Scientist: What is the target?

Colleague: It is TrmO, a tRNA (N6-threonylcarbamoyladenosine(37)-N6)-methyltransferase from Desulfuromonas sp., possibly just one domain of it. The binder is a nanobody.

Scientist: Here is the target sequence: MTYQLKPIGLIRTPYSTLDECPRNIEESGPVCRVIVNTEFKDALSGLDPGHRILILYWMDQASFSELILPSRKTGERKGIFALRTPQRPNPIGIAKVPIESIDGNCIYVKGLDCLDKTPLIDIKPTRRPS

And the starting nanobody, numbered sequentially along its chain: QVQLVESGGGLVQAGGSLRLSCAASGRTSSNYAMGWFRQAPGKEREIVGAINPINGRTYYADSVRGRVTISRDYAQNTVYLQMNSLKPEDTAVYYCAAAEGLVVLPQVSESLFQYWGQGTQVTVSS

Modelled complex:
Amino acid sequence: MTYQLKPIGLIRTPYSTLDECPRNIEESGPVCRVIVNTEFKDALSGLDPGHRILILYWMDQASFSELILPSRKTGERKGIFALRTPQRPNPIGIAKVPIESIDGNCIYVKGLDCLDKTPLIDIKPTRRPS
Amino acid sequence: QVQLVESGGGLVQAGGSLRLSCAASGRTSSNYAMGWFRQAPGKEREIVGAINPINGRTYYADSVRGRVTISRDYAQNTVYLQMNSLKPEDTAVYYCAAAEGLVVLPQVSESLFQYWGQGTQVTVSS
């Protein structure tokens, strides 16, 4: 039996090719749109600007063939689970960013690192309680 | 719940071109990949290419890269396979397939696809 993840939306960034994508998520980067499918719009209730969220996304253009790759920082060869490479069996990207604003089914954030039109998997709060 | 019907197959001379169509009906909004596969006599079925119909991104197998293009028509809910510079080794039954849920286009395989058409024969004569 195969389990399937269903996308809940789409991410819009200014990057049309992999070479344009930044290496890291940066909160000073360009505005990006996290667009939730309209059937799930009401699930955004309770999210507010300023709150930090985890965005899980699917890098559907990634390829995977090797379990050990050189680190981009040091050149040291490491197992892919010790790296943040999209070249992995399940190319899940994770971003932790504050919400800039919400308009309808669209969450505005800054500095995502993925291609334009990247599938959205899930959104989770990162709220701290004290 | 998705029905797929291929058309456009036939006999064509080597060096020629052919466009296959795959009309989809039923619940297609949850399909995240549409693929073209082919099976030559005595060989395993292999991917030709795939498209994510929501974002338009494509993947092509190395054996056909540069000779095929996958496109879609949203109004007709149809996916096309344009094949150019056809060779006798392209002779096969061509299948349209659809996958629900997330796929990695460069890593798509037959096992990820839940819905299949009946196939259309393409024969390339020398």

Where is the site?

Colleague: It spans strands and loops, including the target's N-terminal stretch around Leu5, the segment from Trp58 to Phe64, Pro91, and Leu115 to Ile121. Every structure and binding effect here is a computer prediction, not a measurement. Each step is compared with the parent, the best design so far. For now that is the starting nanobody, which has no reliable pose on the target.

Scientist: What happens with Leu105 to Phe and Pro106 to Phe, in CDR3?

Colleague: The pair is predicted to impair binding. The loop gains aromatic bulk and loses proline's rigidity, but the pose is uncertain before and after, so contacts cannot explain the result.

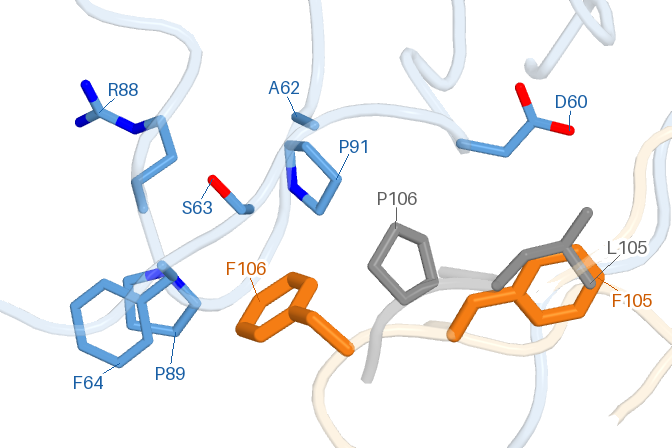
Leu105 to Phe and Pro106 to Phe near target Asp60, Phe64 and Pro91, with old side chains gray, new ones orange and target residues blue. In every panel, a dashed line is a polar contact in that particular model; the text goes by what most predictions agree on, which may be fewer bonds.

Scientist: And Glu100 to Gly, Leu102 to Val and Val103 to Ile?

Colleague: That is a poorer predicted binder. CDR3 loses a charge and two aliphatic side chains change size, without the nanobody settling into place.

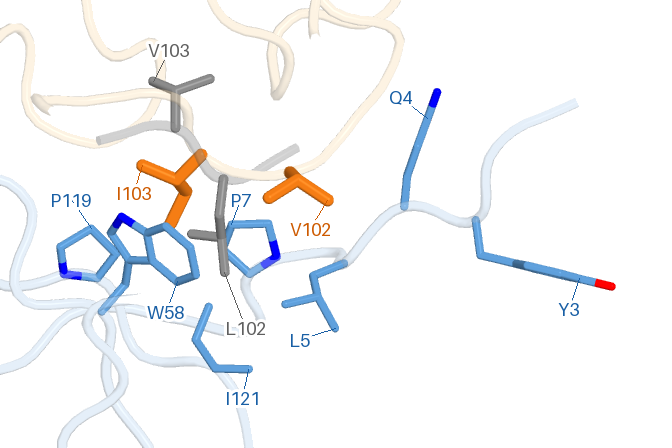
Leu102 to Val and Val103 to Ile, with target Leu5, Pro7, Trp58 and Ile121.

Scientist: What about Tyr32 to Ser in CDR1, with Val104 to Ile in CDR3?

Colleague: Together they are predicted to be damaging. One removes a ring and the other adds a carbon. With no dependable pose, neither can be singled out.

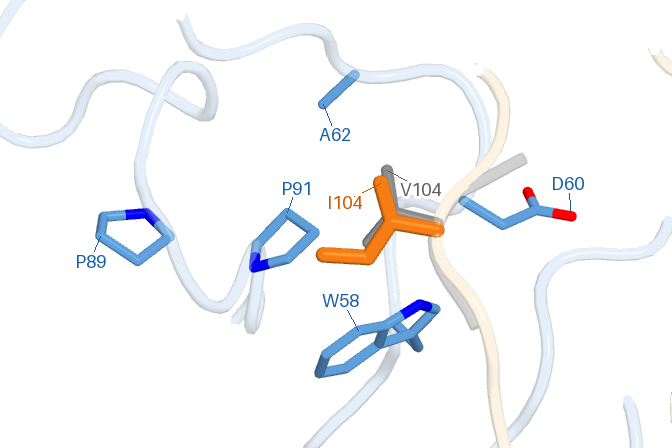
Val104 to Ile, with target Trp58, Asp60 and Pro91.

Scientist: Suppose we take Thr58 to Met in CDR2, and Val103 to Met.

Colleague: This step is predicted to impair binding. Two branched side chains become longer and more flexible, and the interface stays undefined.

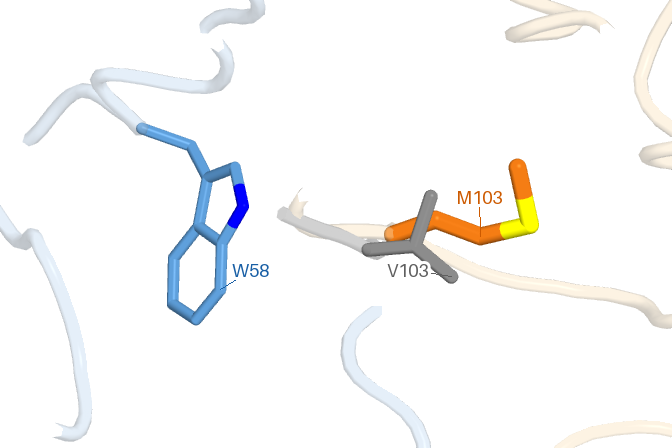
Val103 to Met, with target Trp58.

Scientist: How do Leu105 to Trp and Pro106 to Ala fare?

Colleague: They give a poorer predicted binder. A large ring beside a small residue yields no clear pose, just as two phenylalanines did not.

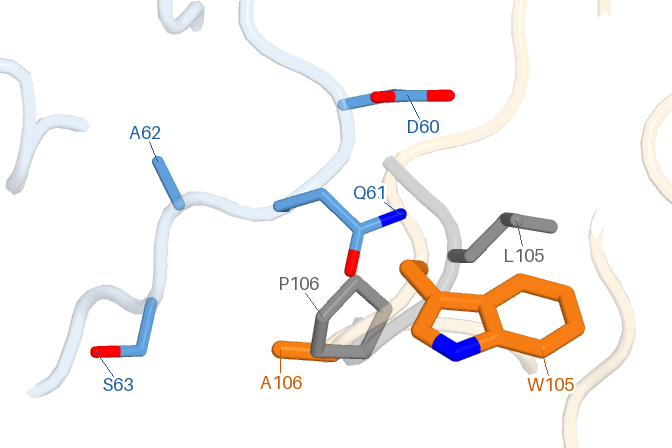
Leu105 to Trp and Pro106 to Ala, with target Asp60 to Ser63.

Scientist: Gly101 to Leu with Pro106 to Gln?

Colleague: The combination is predicted to be damaging. Replacing glycine and proline changes the shapes open to CDR3, though no trustworthy contacts show whether that is the cause.

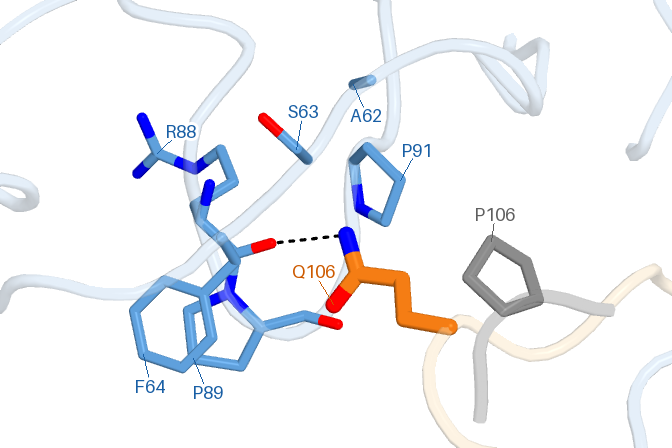
Pro106 to Gln near target Ala62, Phe64 and Pro89, with the old binder overlaid on the new pose.

Scientist: What comes of Gly101 to Glu and Gln107 to Phe?

Colleague: They are predicted to impair binding. CDR3 gains an acid and trades an amide for a ring, and its placement remains uncertain.

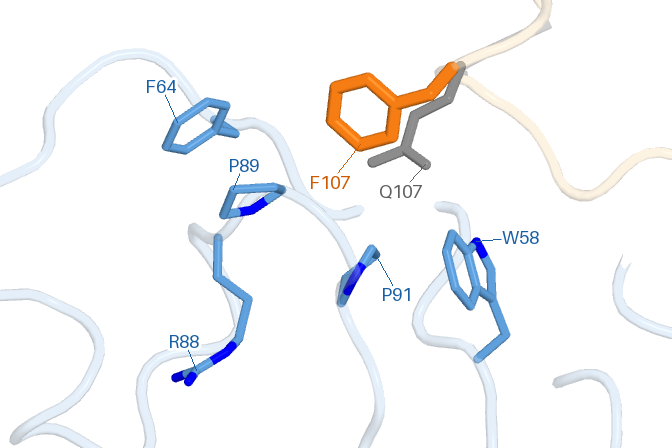
Gln107 to Phe near target Trp58, Phe64 and Pro91, with the old binder overlaid on the new pose.

Scientist: And Glu100 to His with Gly101 to Thr?

Colleague: This is a poorer predicted binder, again without a firm pose. Leu, Glu and Thr at position 101 have all fared worse, which may reflect a need for glycine's flexibility, but each came with another substitution.

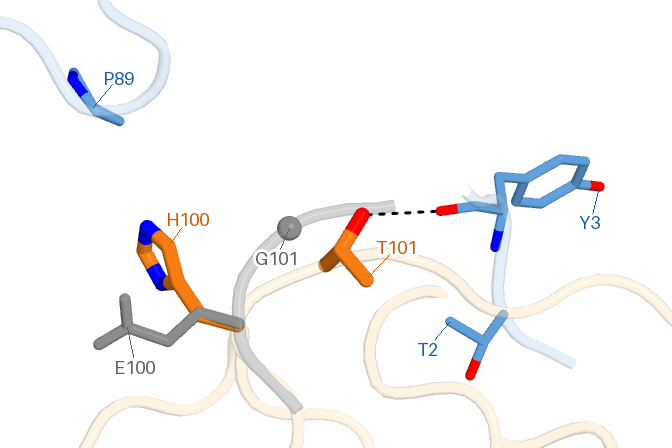
Glu100 to His and Gly101 to Thr near target Thr2, Tyr3 and Pro89, with the old binder overlaid on the new pose.

Scientist: What about Tyr32 to Met, with Arg57 to Asp in CDR2?

Colleague: These are predicted to be damaging. CDR1 loses a ring and a CDR2 charge flips from positive to negative, with no credible interface to tell us which matters.

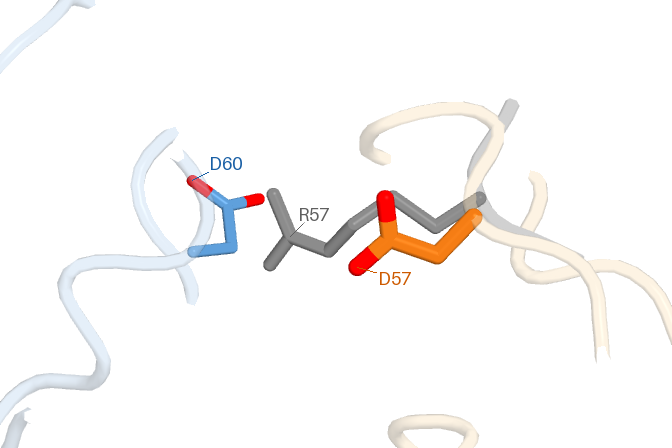
Arg57 to Asp near target Asp60, with the old binder overlaid on the new pose.

Scientist: Leu105 to Tyr and Gln107 to Asn?

Colleague: The step is predicted to impair binding. Neither the added ring nor the shorter amide resolves the pose, so the starting nanobody is still the parent.

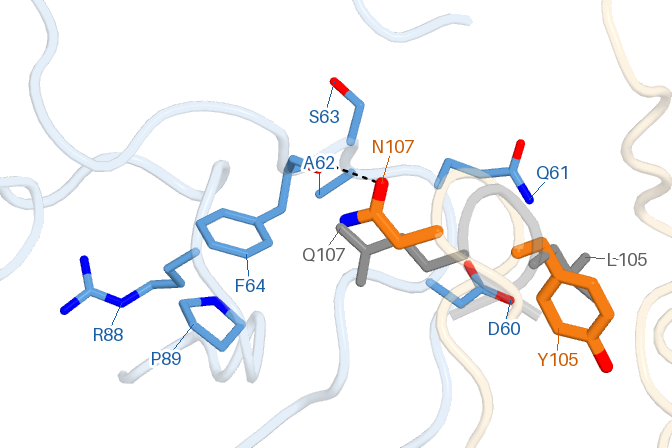
Leu105 to Tyr and Gln107 to Asn, with target Asp60, Phe64 and Arg88.

Scientist: What do Asn52 to Gln in CDR2 and Leu112 to Asp in CDR3 do?

Colleague: They are predicted to improve binding greatly, and this design becomes the parent. A defined pose now appears, in which the nanobody's Gln52 hydrogen-bonds to target Asp60, while its Asp112 only grazes target Gln4. Glutamine reaches one carbon farther than asparagine, which may bring its amide to the carboxylate. Asp112 could also matter by altering how CDR3 sits, so the credit belongs to the pair.

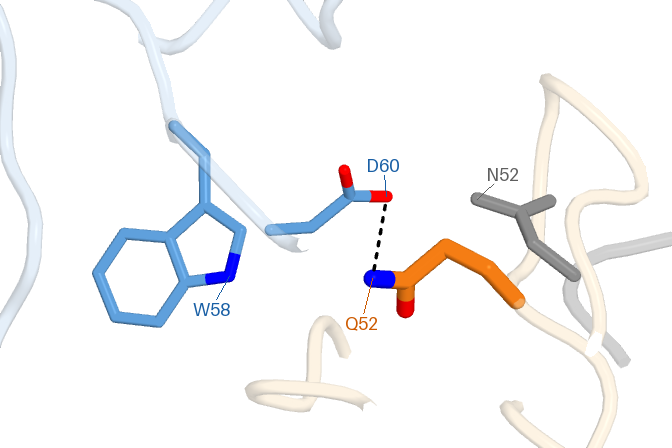
Asn52 to Gln, with target Trp58 and Asp60.

Scientist: On that parent, how about Glu100 to Gly and Val103 to Ile?

Colleague: They are predicted to be advantageous, and both are carried forward. Glu100 rests against target Gln4, whereas the glycine just brushes Gln4 and Lys6. Position 103 keeps its backbone hydrogen bond to target Trp58, and the nanobody's Gln52 gains packing against target Asp60. The contacts explain little, though glycine may let the loop seat more easily. Both substitutions fared worse on the starting nanobody alongside Leu102 to Val, so context seems to matter.

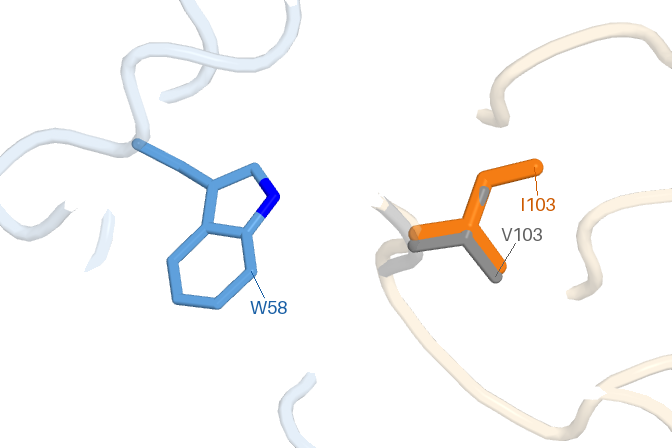
Val103 to Ile, with target Trp58.

Scientist: What happens with Arg57 to Lys and Pro106 to Leu?

Colleague: That is a poorer predicted binder, so the parent stays. Arg57 forms a salt bridge with target Asp60, lies against Gln61 and hydrogen-bonds to the Asp116 backbone. Lysine keeps that backbone bond and touches Lys117, but loses the salt bridge and the Gln61 contact. Leu106 retains proline's contact with target Gln61 but not with Ala62. The salt bridge is a plausible cause, since arginine's broad guanidinium can serve several partners more readily than lysine's amine, but this step does not isolate it.

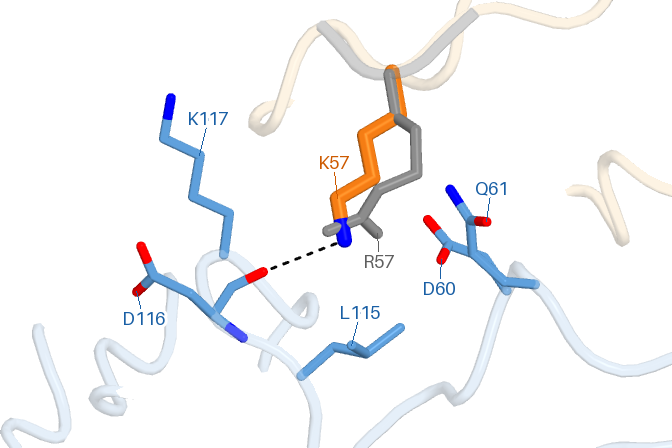
Arg57 to Lys, with target Asp60, Gln61, Asp116 and Lys117.

Scientist: And Asn31 to Ser in CDR1, Asn55 to Ser in CDR2, and Leu105 to Ile?

Colleague: The trio is predicted to be damaging and is not kept. Ser31 still sits against target Lys6 and Pro7. Ile105 keeps the main-chain hydrogen bond with target Asp60 and adds packing there. Asn55, however, hydrogen-bonds to both target Asp60 and the Lys117 backbone, while serine merely leans on Lys117, probably too short to bridge them. The nanobody also loses the packing of Gln52 on target Asp60 and of Ile54 on target Pro119. A loosened CDR2 is the likeliest reading.

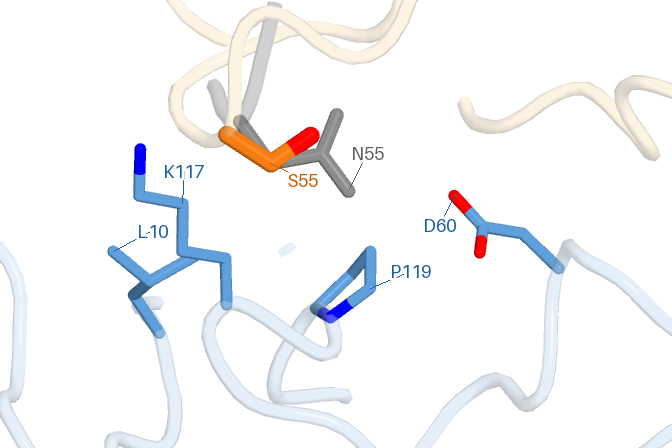
Asn55 to Ser, with target Leu10, Asp60, Lys117 and Pro119.

Scientist: What about Pro53 to Leu in CDR2, with Leu102 to Val and Pro106 to Gly?

Colleague: These are predicted to improve binding, and all three are kept. Position 53 has no lasting target contact either way. Val102 preserves the main-chain hydrogen bond with target Leu5 and the packing on Leu5, Pro7 and Trp58, exchanging Pro119 for Ile121. Gly106 gives up proline's contacts with target Gln61 and Ala62 but gains a main-chain hydrogen bond with Asp60. Glycine has the backbone NH that proline lacks. So does leucine, which made no such bond, so flexibility may count too.

Elsewhere, the nanobody's Tyr32 now meets target Lys6 and Pro7, and its Arg57 meets target Leu115, although Gln52 loses its packing on target Asp60. No single substitution can claim the gain.

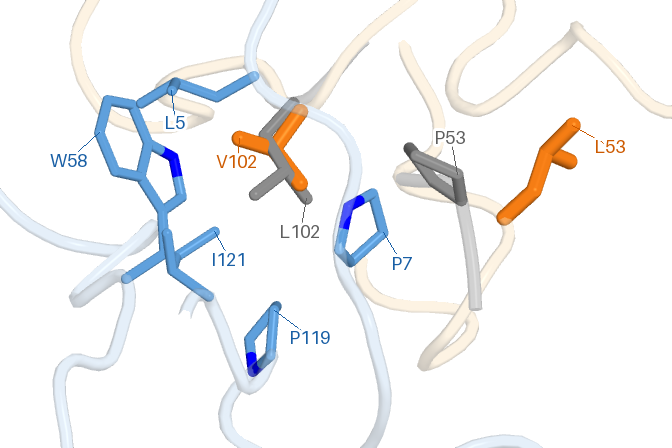
Pro53 to Leu and Leu102 to Val, with target Leu5, Pro7, Trp58, Pro119 and Ile121.

Scientist: Which design is best overall?

Colleague: That one, carrying Gln52, Leu53, Gly100, Val102, Ile103, Gly106 and Asp112. It is a far better predicted binder than the start, though confidence in its interface is only moderate.

Its sequence is: QVQLVESGGGLVQAGGSLRLSCAASGRTSSNYAMGWFRQAPGKEREIVGAIQLINGRTYYADSVRGRVTISRDYAQNTVYLQMNSLKPEDTAVYYCAAAGGVIVLGQVSESDFQYWGQGTQVTVSS

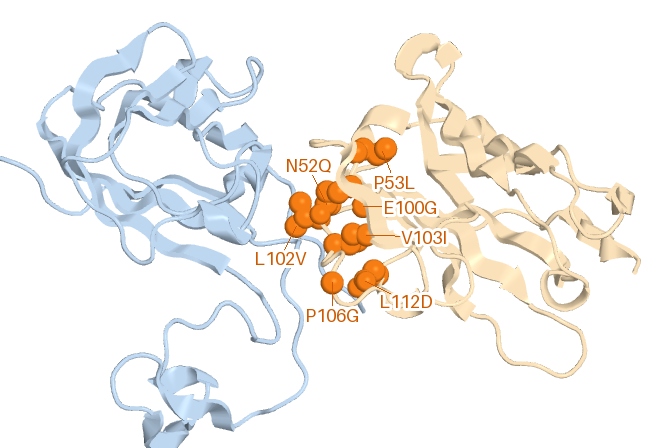
The whole final complex, with the target pale blue, the binder pale orange and side chains that differ from the start as orange spheres.

Scientist: So what does this target want from a binder?

Colleague: The predictions favor surrounding target Asp60 with polar partners: amides at nanobody positions 52 and 55, arginine at 57, and the backbone of Leu105 and Gly106.

They also favor a CDR3 backbone that hydrogen-bonds to target Gln4, Leu5 and Trp58 through positions 101 to 103, with compact hydrophobic side chains. Val102 lies among target Leu5, Pro7, Trp58 and Ile121, and Val104 against Trp58 and Pro91. Around these, the nanobody's Ile54 covers target Pro7, Gly9, Leu10 and Pro119, its Tyr32 rests on Lys6 and Pro7, and its Gln107 bonds to the Phe64 backbone.

They argue against shortening Asn55 or replacing Arg57. More tentatively, since those designs had no clear pose, they disfavor aromatics at 105 and replacing Gly101, Tyr32 or Gln107. Every substitution came with others, so these preferences are inferences.